The target is a MarR family DNA-binding transcriptional regulator from Pseudomonas: MNHDLTPNGTLRIPEGLNIPAQVICHATSLRRASRRICQLYDAVMAPCGLRSTQRSILMQIARHQAPTMTELATILVIDRSALAQNLKPLEREGLVSVDVDPDDKRSRLVRLTPAGIEKLLESQALWEQAQRSYETALGPELALELRTLLAQVAAADYGDDSV

The starting design is a 77-residue minibinder: FIPELAAALLNATEKEIDEILKEFVKEYRKRNGNDVEGLLEIGLSLVSYMDNDPRFSEDRRKLIRRIFAKDIYDFNQ

Modelled complex:
């Protein structure tokens, strides 16, 4: 059968089906996917007052037990100035604290407060709903395969160790 | 053991909730050492379980979350 490029005259792209343009830039493709899934997670999690990126930050602080600012930025794959901006509302709300490292005054430690842990616990059911919505839309097999591939993308050696 | 922990918390007073969760955390440390990530995952699982059980009122869920969050925080200190 002919594709869109063969039939002429008036073309209509079927409703609800297609992003017709092939995206060949890998960075653009990932950015579009990330923005789309974050729209879902932000919408589902809105009742607890956390955006998806904020929950991710809180979870990584919890898992790494008071990381330094530099360590947390590396874990989150963002630059330090972006992390500082993202932490400000969390600190203002009393969910995290940023303190001078008593063993190294050049470093700052990022900790969850009890309120931050409580907010993570509160977010869990909403986060699980978002997970289910995503898996329902893609199917659980594709969702798992994609997560595995994305982990490889994040961990790959691009020959840019100092960047 | 999440169902059993939840059952113990369902009709517990605030003081009993505090005691039950502190004892749970002590036993957790005895068996698992200082694995705070594992304890957090248990907290997340307990909250998810309670959210799916209509016997837990919203006020009771909030109370349990607040108490357990403090215990998880203290565990990491």
């Amino acid at each position: 059968m002919n594709h869109d490029l063969t039939p002429n005259g008036t073309l209509r792209i079927p409703e609800g089906l297609n992003i017709p343009a092939q995206v060949i830039c890998h960075a653009t493709s990932l950015r579009r996917a990330s923005r789309r899934i974050c729209q879902l997670y932000d919408a589902v999690m809105a009742p607890c007052g956390l955006r998806s990126t904020q929950r991710s930050i809180l979870m990584q602080i919890a898992r790494h037990q008071a990381p330094t600012m530099t360590e947390l930025a590396t874990i989150l794959v963002i630059d330090r100035s972006a992390l500082a901006q993202n932490l400000k509302p969390l600190e203002r709300e009393g969910l995290v604290s940023v303190d001078v490292d008593p063993d190294d005054k050049r470093s700052r430690l990022v900790r969850l407060t009890p309120a931050g842990i409580e907010k993570l616990l509160e977010s869990q059911a909403l986060w699980e709903q978002a997970q289910r919505s995503y898996e329902t839309a893609l199917g659980p097999e594709l969702a798992l395969e994609l997560r595995t591939l994305l982990a490889q993308v994040a961990a790959a050696d691009y020959g840019d160790d100092s960047v | 053991f999440i169902p059993e922990l939840a059952a113990a918390l369902l009709n517990a007073t605030e003081k009993e909730i505090d005691e039950i969760l502190k004892e749970f955390v002590k036993e957790y440390r005895k068996r698992n050492g200082n694995d705070v990530e594992g304890l957090l995952e248990i907290g997340l699982s307990l909250v998810s379980y309670m959210d799916n059980d209509p016997r837990f009122s919203e006020d009771r869920r909030k109370l349990i979350r607040r108490i357990f969050a403090k215990d998880i925080y203290d565990f990491n200190q």

The site is mostly helical. The target's M59, I117, L120, L121 and A125 form a nonpolar surface, bordered by R63, Q65 and the acidic E118, E122 and E128. The binder meets it with its third and fourth helices. All the structures described here are computer models, and every outcome is predicted from them rather than measured.

Each variant is made from, and compared with, the working design, meaning the best sequence so far.

L44→E in the binder is expected to lower affinity sharply. On helix 3, the leucine rests against the target's M59, L121 and Q124, while glutamate keeps only Q124. The likely cost is lost hydrophobic contact, together with a charge placed in nonpolar surroundings.

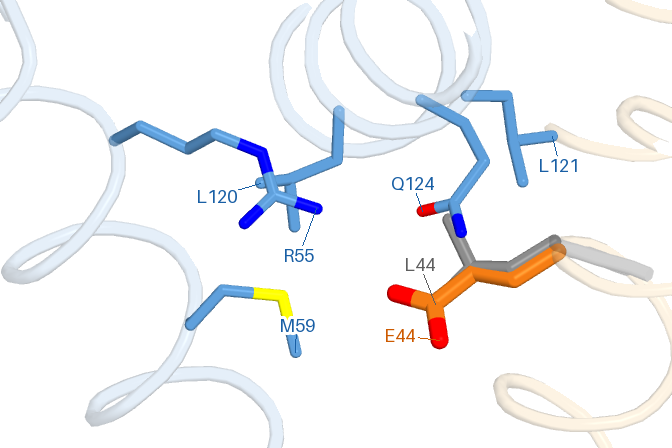
L44→E near target M59, L121 and Q124, with the old side chain gray, the new one orange and target residues blue. Only one of the repeated predictions is pictured each time, with dashes for its possible hydrogen bonds; the text goes by what most predictions agree on, which may be fewer bonds.

By the model's reckoning, the A69→M variant is a much weaker binder than the working design. The alanine, on helix 4, lies against the target's I117 and E118. With methionine the binder cannot be placed reliably, so its contacts are unknown, but there may be room here for little more than a methyl group.

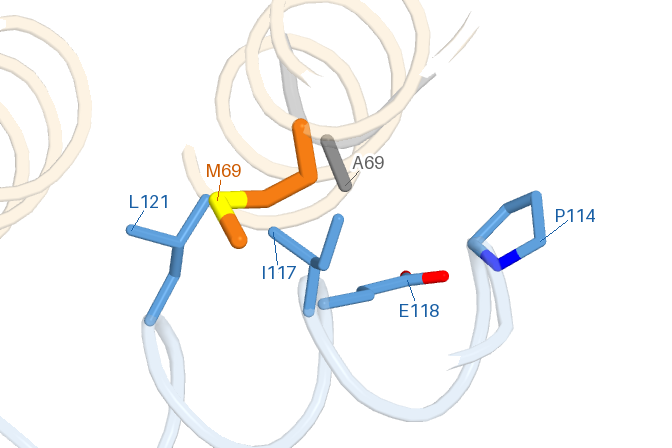
A69→M laid onto the earlier design's pose, near target I117 and E118.

For binding to the target, R65→Q is predicted to be detrimental. This helix 4 arginine touches the target's L121 and E122, whereas glutamine reaches only L121. Arginine plausibly suits the pair because it offers a long carbon stem to the leucine and a positive tip to the glutamate.

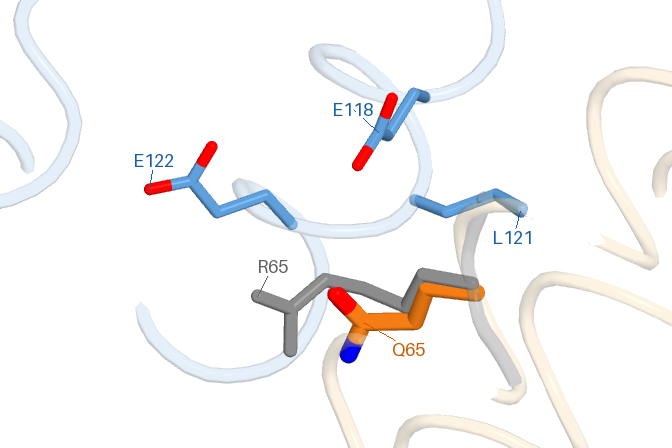
R65→Q beside target E118, L121 and E122.

When you put K62→R into the binder, predicted affinity roughly holds. Either side chain only grazes the target's E118 from helix 4, and the charge is unchanged, so the interface probably feels little difference. The working design keeps lysine.

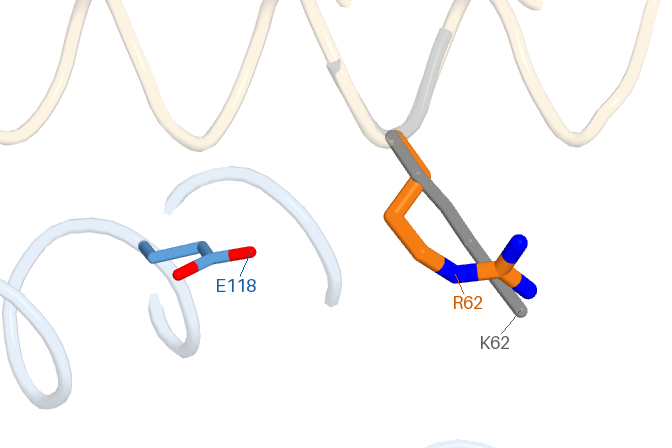
K62→R beside target E118.

The computed verdict on D51→I is an impaired binder. Aspartate and isoleucine both meet the target's A125 from helix 3, so the contacts do not explain the loss. A more hydrophobic side chain is apparently not enough in itself here.

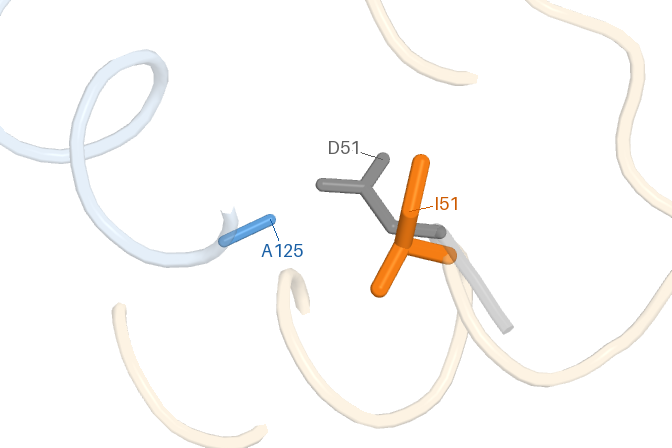
D51→I beside target A125.

Versus the working design, R65→K is predicted to bind worse. Lysine retains both the positive charge and the contacts with the target's L121 and E122. This suggests that arginine's extra reach or its flat guanidinium group matters beyond charge alone.

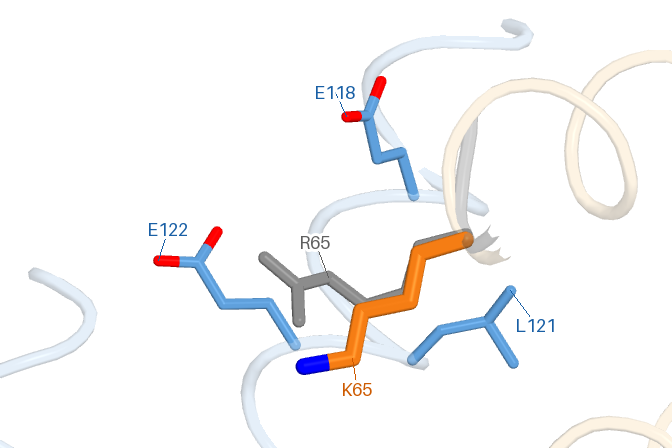
R65→K beside target E118, L121 and E122.

L44→D in the binder is expected to reduce affinity greatly. Leucine's fit against the target's M59, L121 and Q124 gives way to a complex too uncertain to interpret. Both acids fare badly here, consistent with a position that needs a nonpolar side chain.

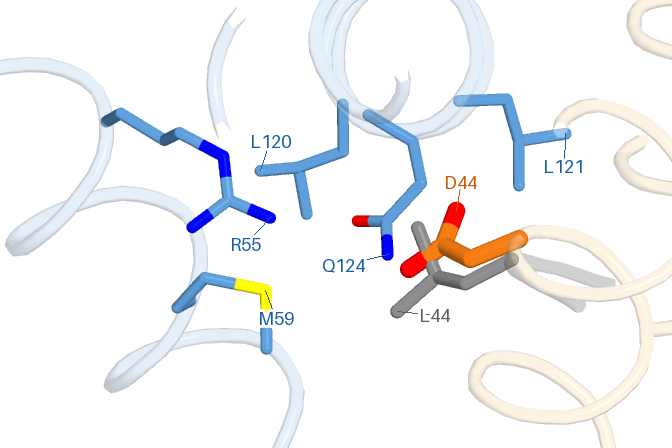
L44→D laid onto the earlier design's pose, near target M59, L121 and Q124.

The model rates the D51→Y variant a stronger binder than the working design. Tyrosine has the same partner as aspartate, the target's A125. Its flat ring may cover that small side chain better than aspartate or branched isoleucine can, though no new contact confirms this. Y51 joins the working design.

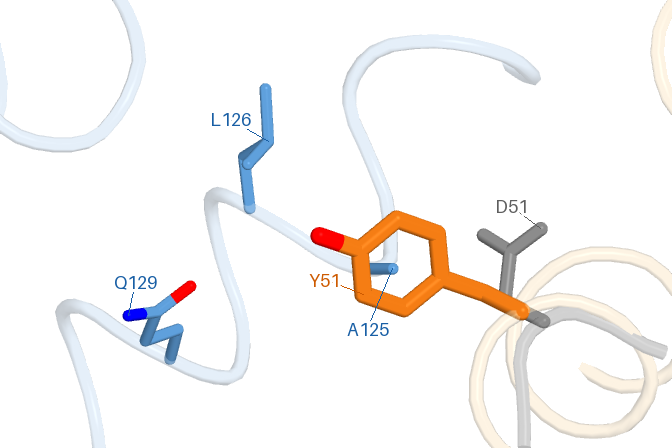
D51→Y near target A125, L126 and Q129.

For modelled binding, Y51→W is detrimental. Tryptophan still touches the target's A125, leaving the cause open. Its larger ring system may fit less well, or tyrosine's hydroxyl may be missed. Y51 stays.

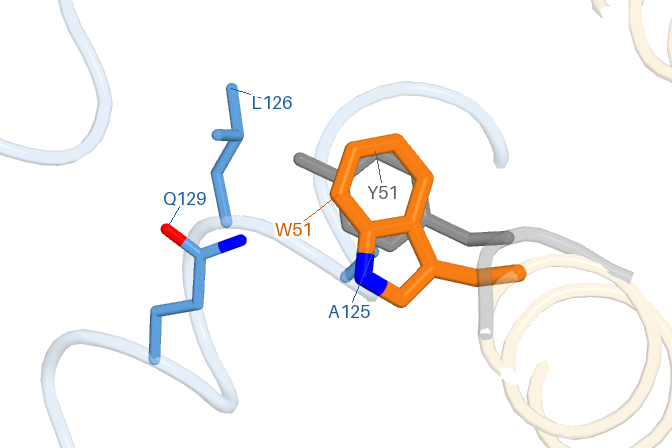
Y51→W near target A125, L126 and Q129.

When you put A69→R and N76→Y into the binder together, predicted affinity falls steeply. Beforehand, A69 sits against the target's I117 and E118, while N76, also on helix 4, just brushes the target's Q65. The variant yields no trustworthy arrangement. Crowding at position 69 would agree with the methionine result, but the two substitutions cannot be judged separately.

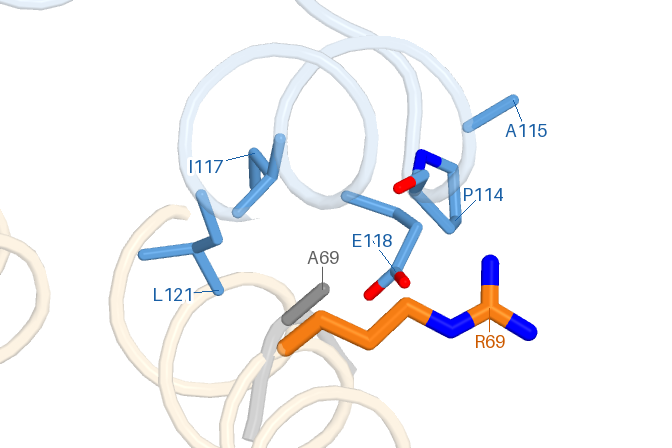
A69→R near target P114, I117, E118 and L121.

For R66→Y, the prediction is an impaired binder. In the working design, this helix 4 arginine forms a salt bridge with the target's E118. Tyrosine keeps the contact but has no charge to pair, which probably accounts for the loss. The binder's R65 now also touches E118, apparently without making up the difference.

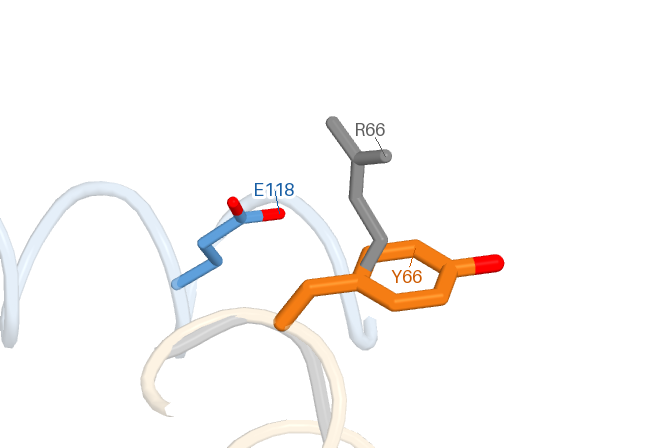
R66→Y beside target E118.

Against the working design, L40→K with N76→D is expected to bind far worse. L40, on helix 3, contacts the target's L120, and N76 lies at the fringe by the target's Q65. The variant's placement is too doubtful to reveal new contacts. Burying a lysine in place of leucine is a plausible penalty, although the aspartate may contribute too.

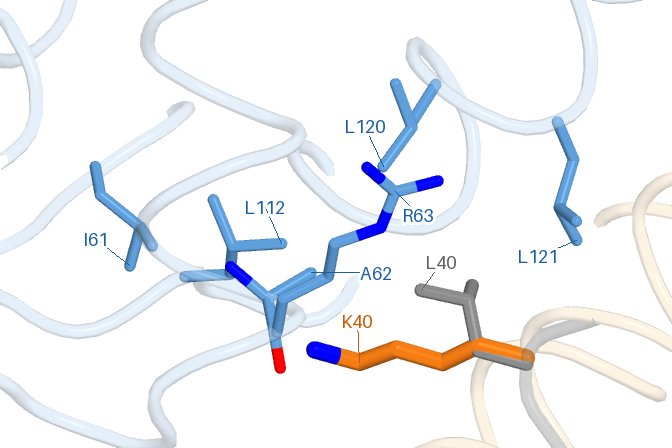
L40→K laid onto the earlier design's pose, near target A62, R63 and L120.

Together, F1→M and D71→H are expected to raise affinity. Position 1 is in a loop and position 71 on helix 4, and neither makes lasting contact with the target before or after. The contacts therefore offer no explanation, and neither substitution can take the credit alone. Both are carried forward.

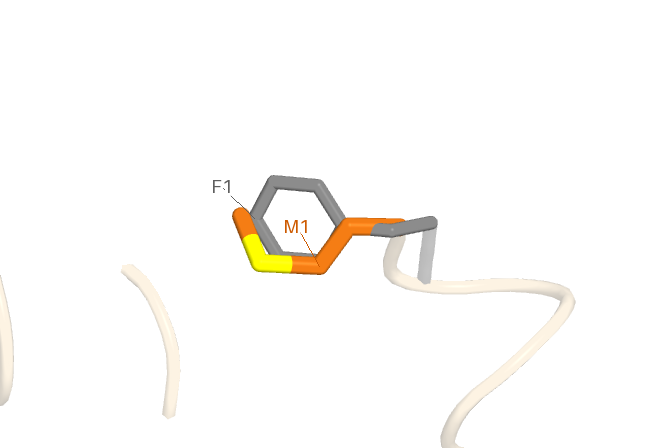
F1→M, with no target residue close enough to be drawn.

As the model has it, the R65→Y variant is a weaker binder than the working design. Tyrosine still meets the target's L121 and E122, but offers no positive charge to the glutamate. With glutamine and lysine also falling short, arginine's combination of length, shape and charge seems to be what counts.

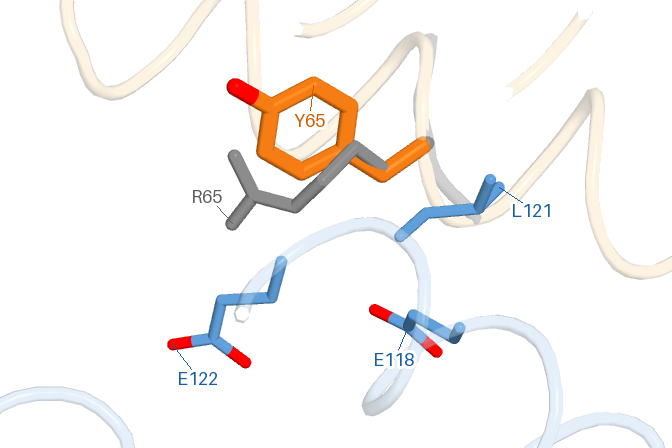
R65→Y beside target E118, L121 and E122.

For predicted binding, Y51→N combined with I72→F is about neutral. Position 51 stays on the target's A125, and position 72, on helix 4, stays on its I117. Elsewhere, the binder's L40 trades the target's L120 for M59 and A62, and the binder's F68 reaches the target's L121. A gain from one substitution could be masking a loss from the other, but neither is tested alone. The pair is not kept.

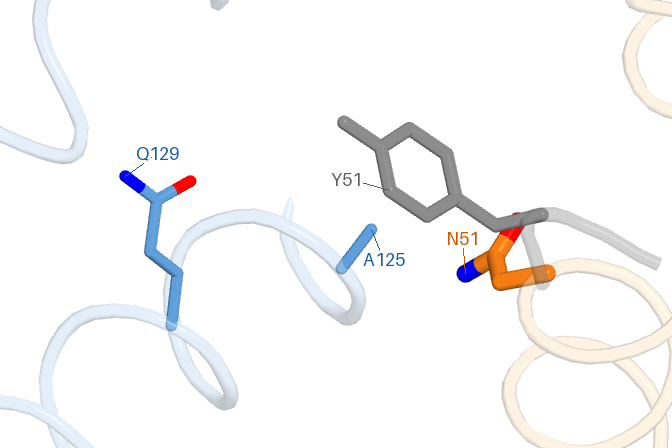
Y51→N near target A125 and Q129.

Put Y73→I into the binder, and computed affinity drops a long way. Both side chains reach from helix 4 to the target's T113, P114 and I117, so the partners alone do not explain it. Aromatic rings often stack well on proline, and the smaller, branched isoleucine may be unable to supply that broad face.

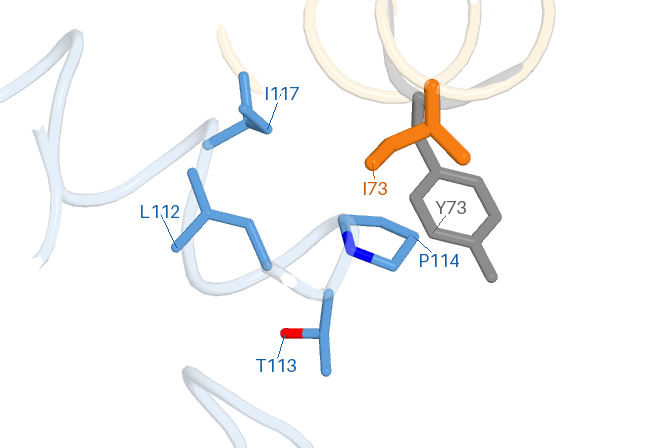
Y73→I near target T113, P114 and I117.

The model's verdict on V47→A is an improved binder. The smaller residue on helix 3 still touches the target's L121. Meanwhile, the binder's S48 gains contact with the target's A125, and its L44 takes over from L40 against the target's L120. Trimming the valine may let the helix settle more snugly. A47 enters the working design.

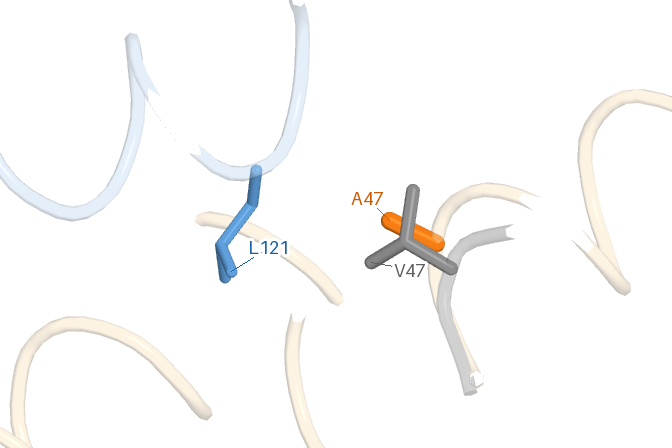
V47→A beside target L121.

Compared with the working design, S48→T is predicted to bind about equally well. Both side chains carry a hydroxyl, and both residues hydrogen-bond from helix 3 to the target's E128. Threonine leans on E128 instead of the target's A125, and the binder's L44 loses the target's L120. The preserved hydrogen bond may be why little changes. Serine is retained.

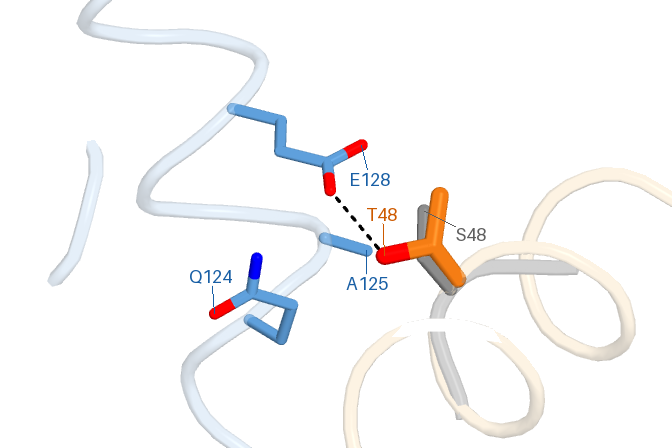
S48→T near target Q124, A125 and E128.

The best design overall carries F1→M, V47→A, D51→Y and D71→H. It is predicted to bind far better than the start, with a confidently modelled interface. Its sequence is: MIPELAAALLNATEKEIDEILKEFVKEYRKRNGNDVEGLLEIGLSLASYMYNDPRFSEDRRKLIRRIFAKHIYDFNQ

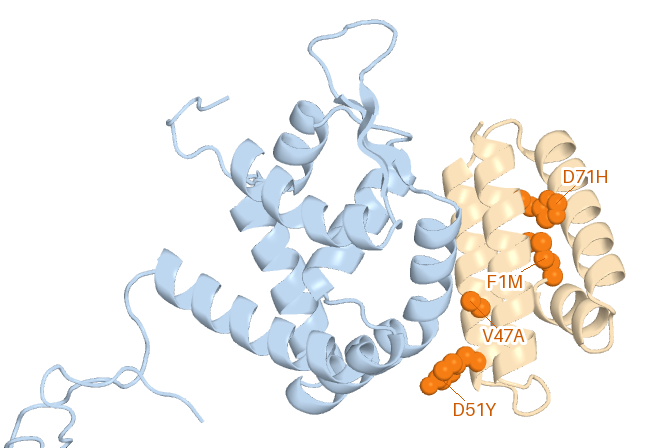
The whole final complex, with the target pale blue, the binder pale orange and side chains that differ from the start as orange spheres.

The predictions favor a binder that covers this target's nonpolar surface with side chains of well-matched size. On helix 3, that means leucine at 44 against the target's M59, L120, L121 and Q124, alanine rather than valine at 47 against its L121, and tyrosine at 51 over its A125. On helix 4, it means a small residue at 69, a hydrophobic one at 72 and tyrosine at 73, all gathered around the target's I117, with the tyrosine also meeting P114. Leucine at binder position 40 and the M1 and H71 pair look worth keeping, though that evidence comes only from double substitutions.

Around this core, the predictions favor arginines at binder positions 65 and 66, facing the target's E122 and E118, and accept serine or threonine at 48 for the hydrogen bond to its E128. The binder's V36 touches the target's Q65 and its E37 forms a salt bridge with the target's R63, but no variant tests either. The changes to avoid most are an acid at 44, bulk at 69 and isoleucine in place of the ring at 73, followed by replacing either arginine or putting isoleucine or tryptophan at 51.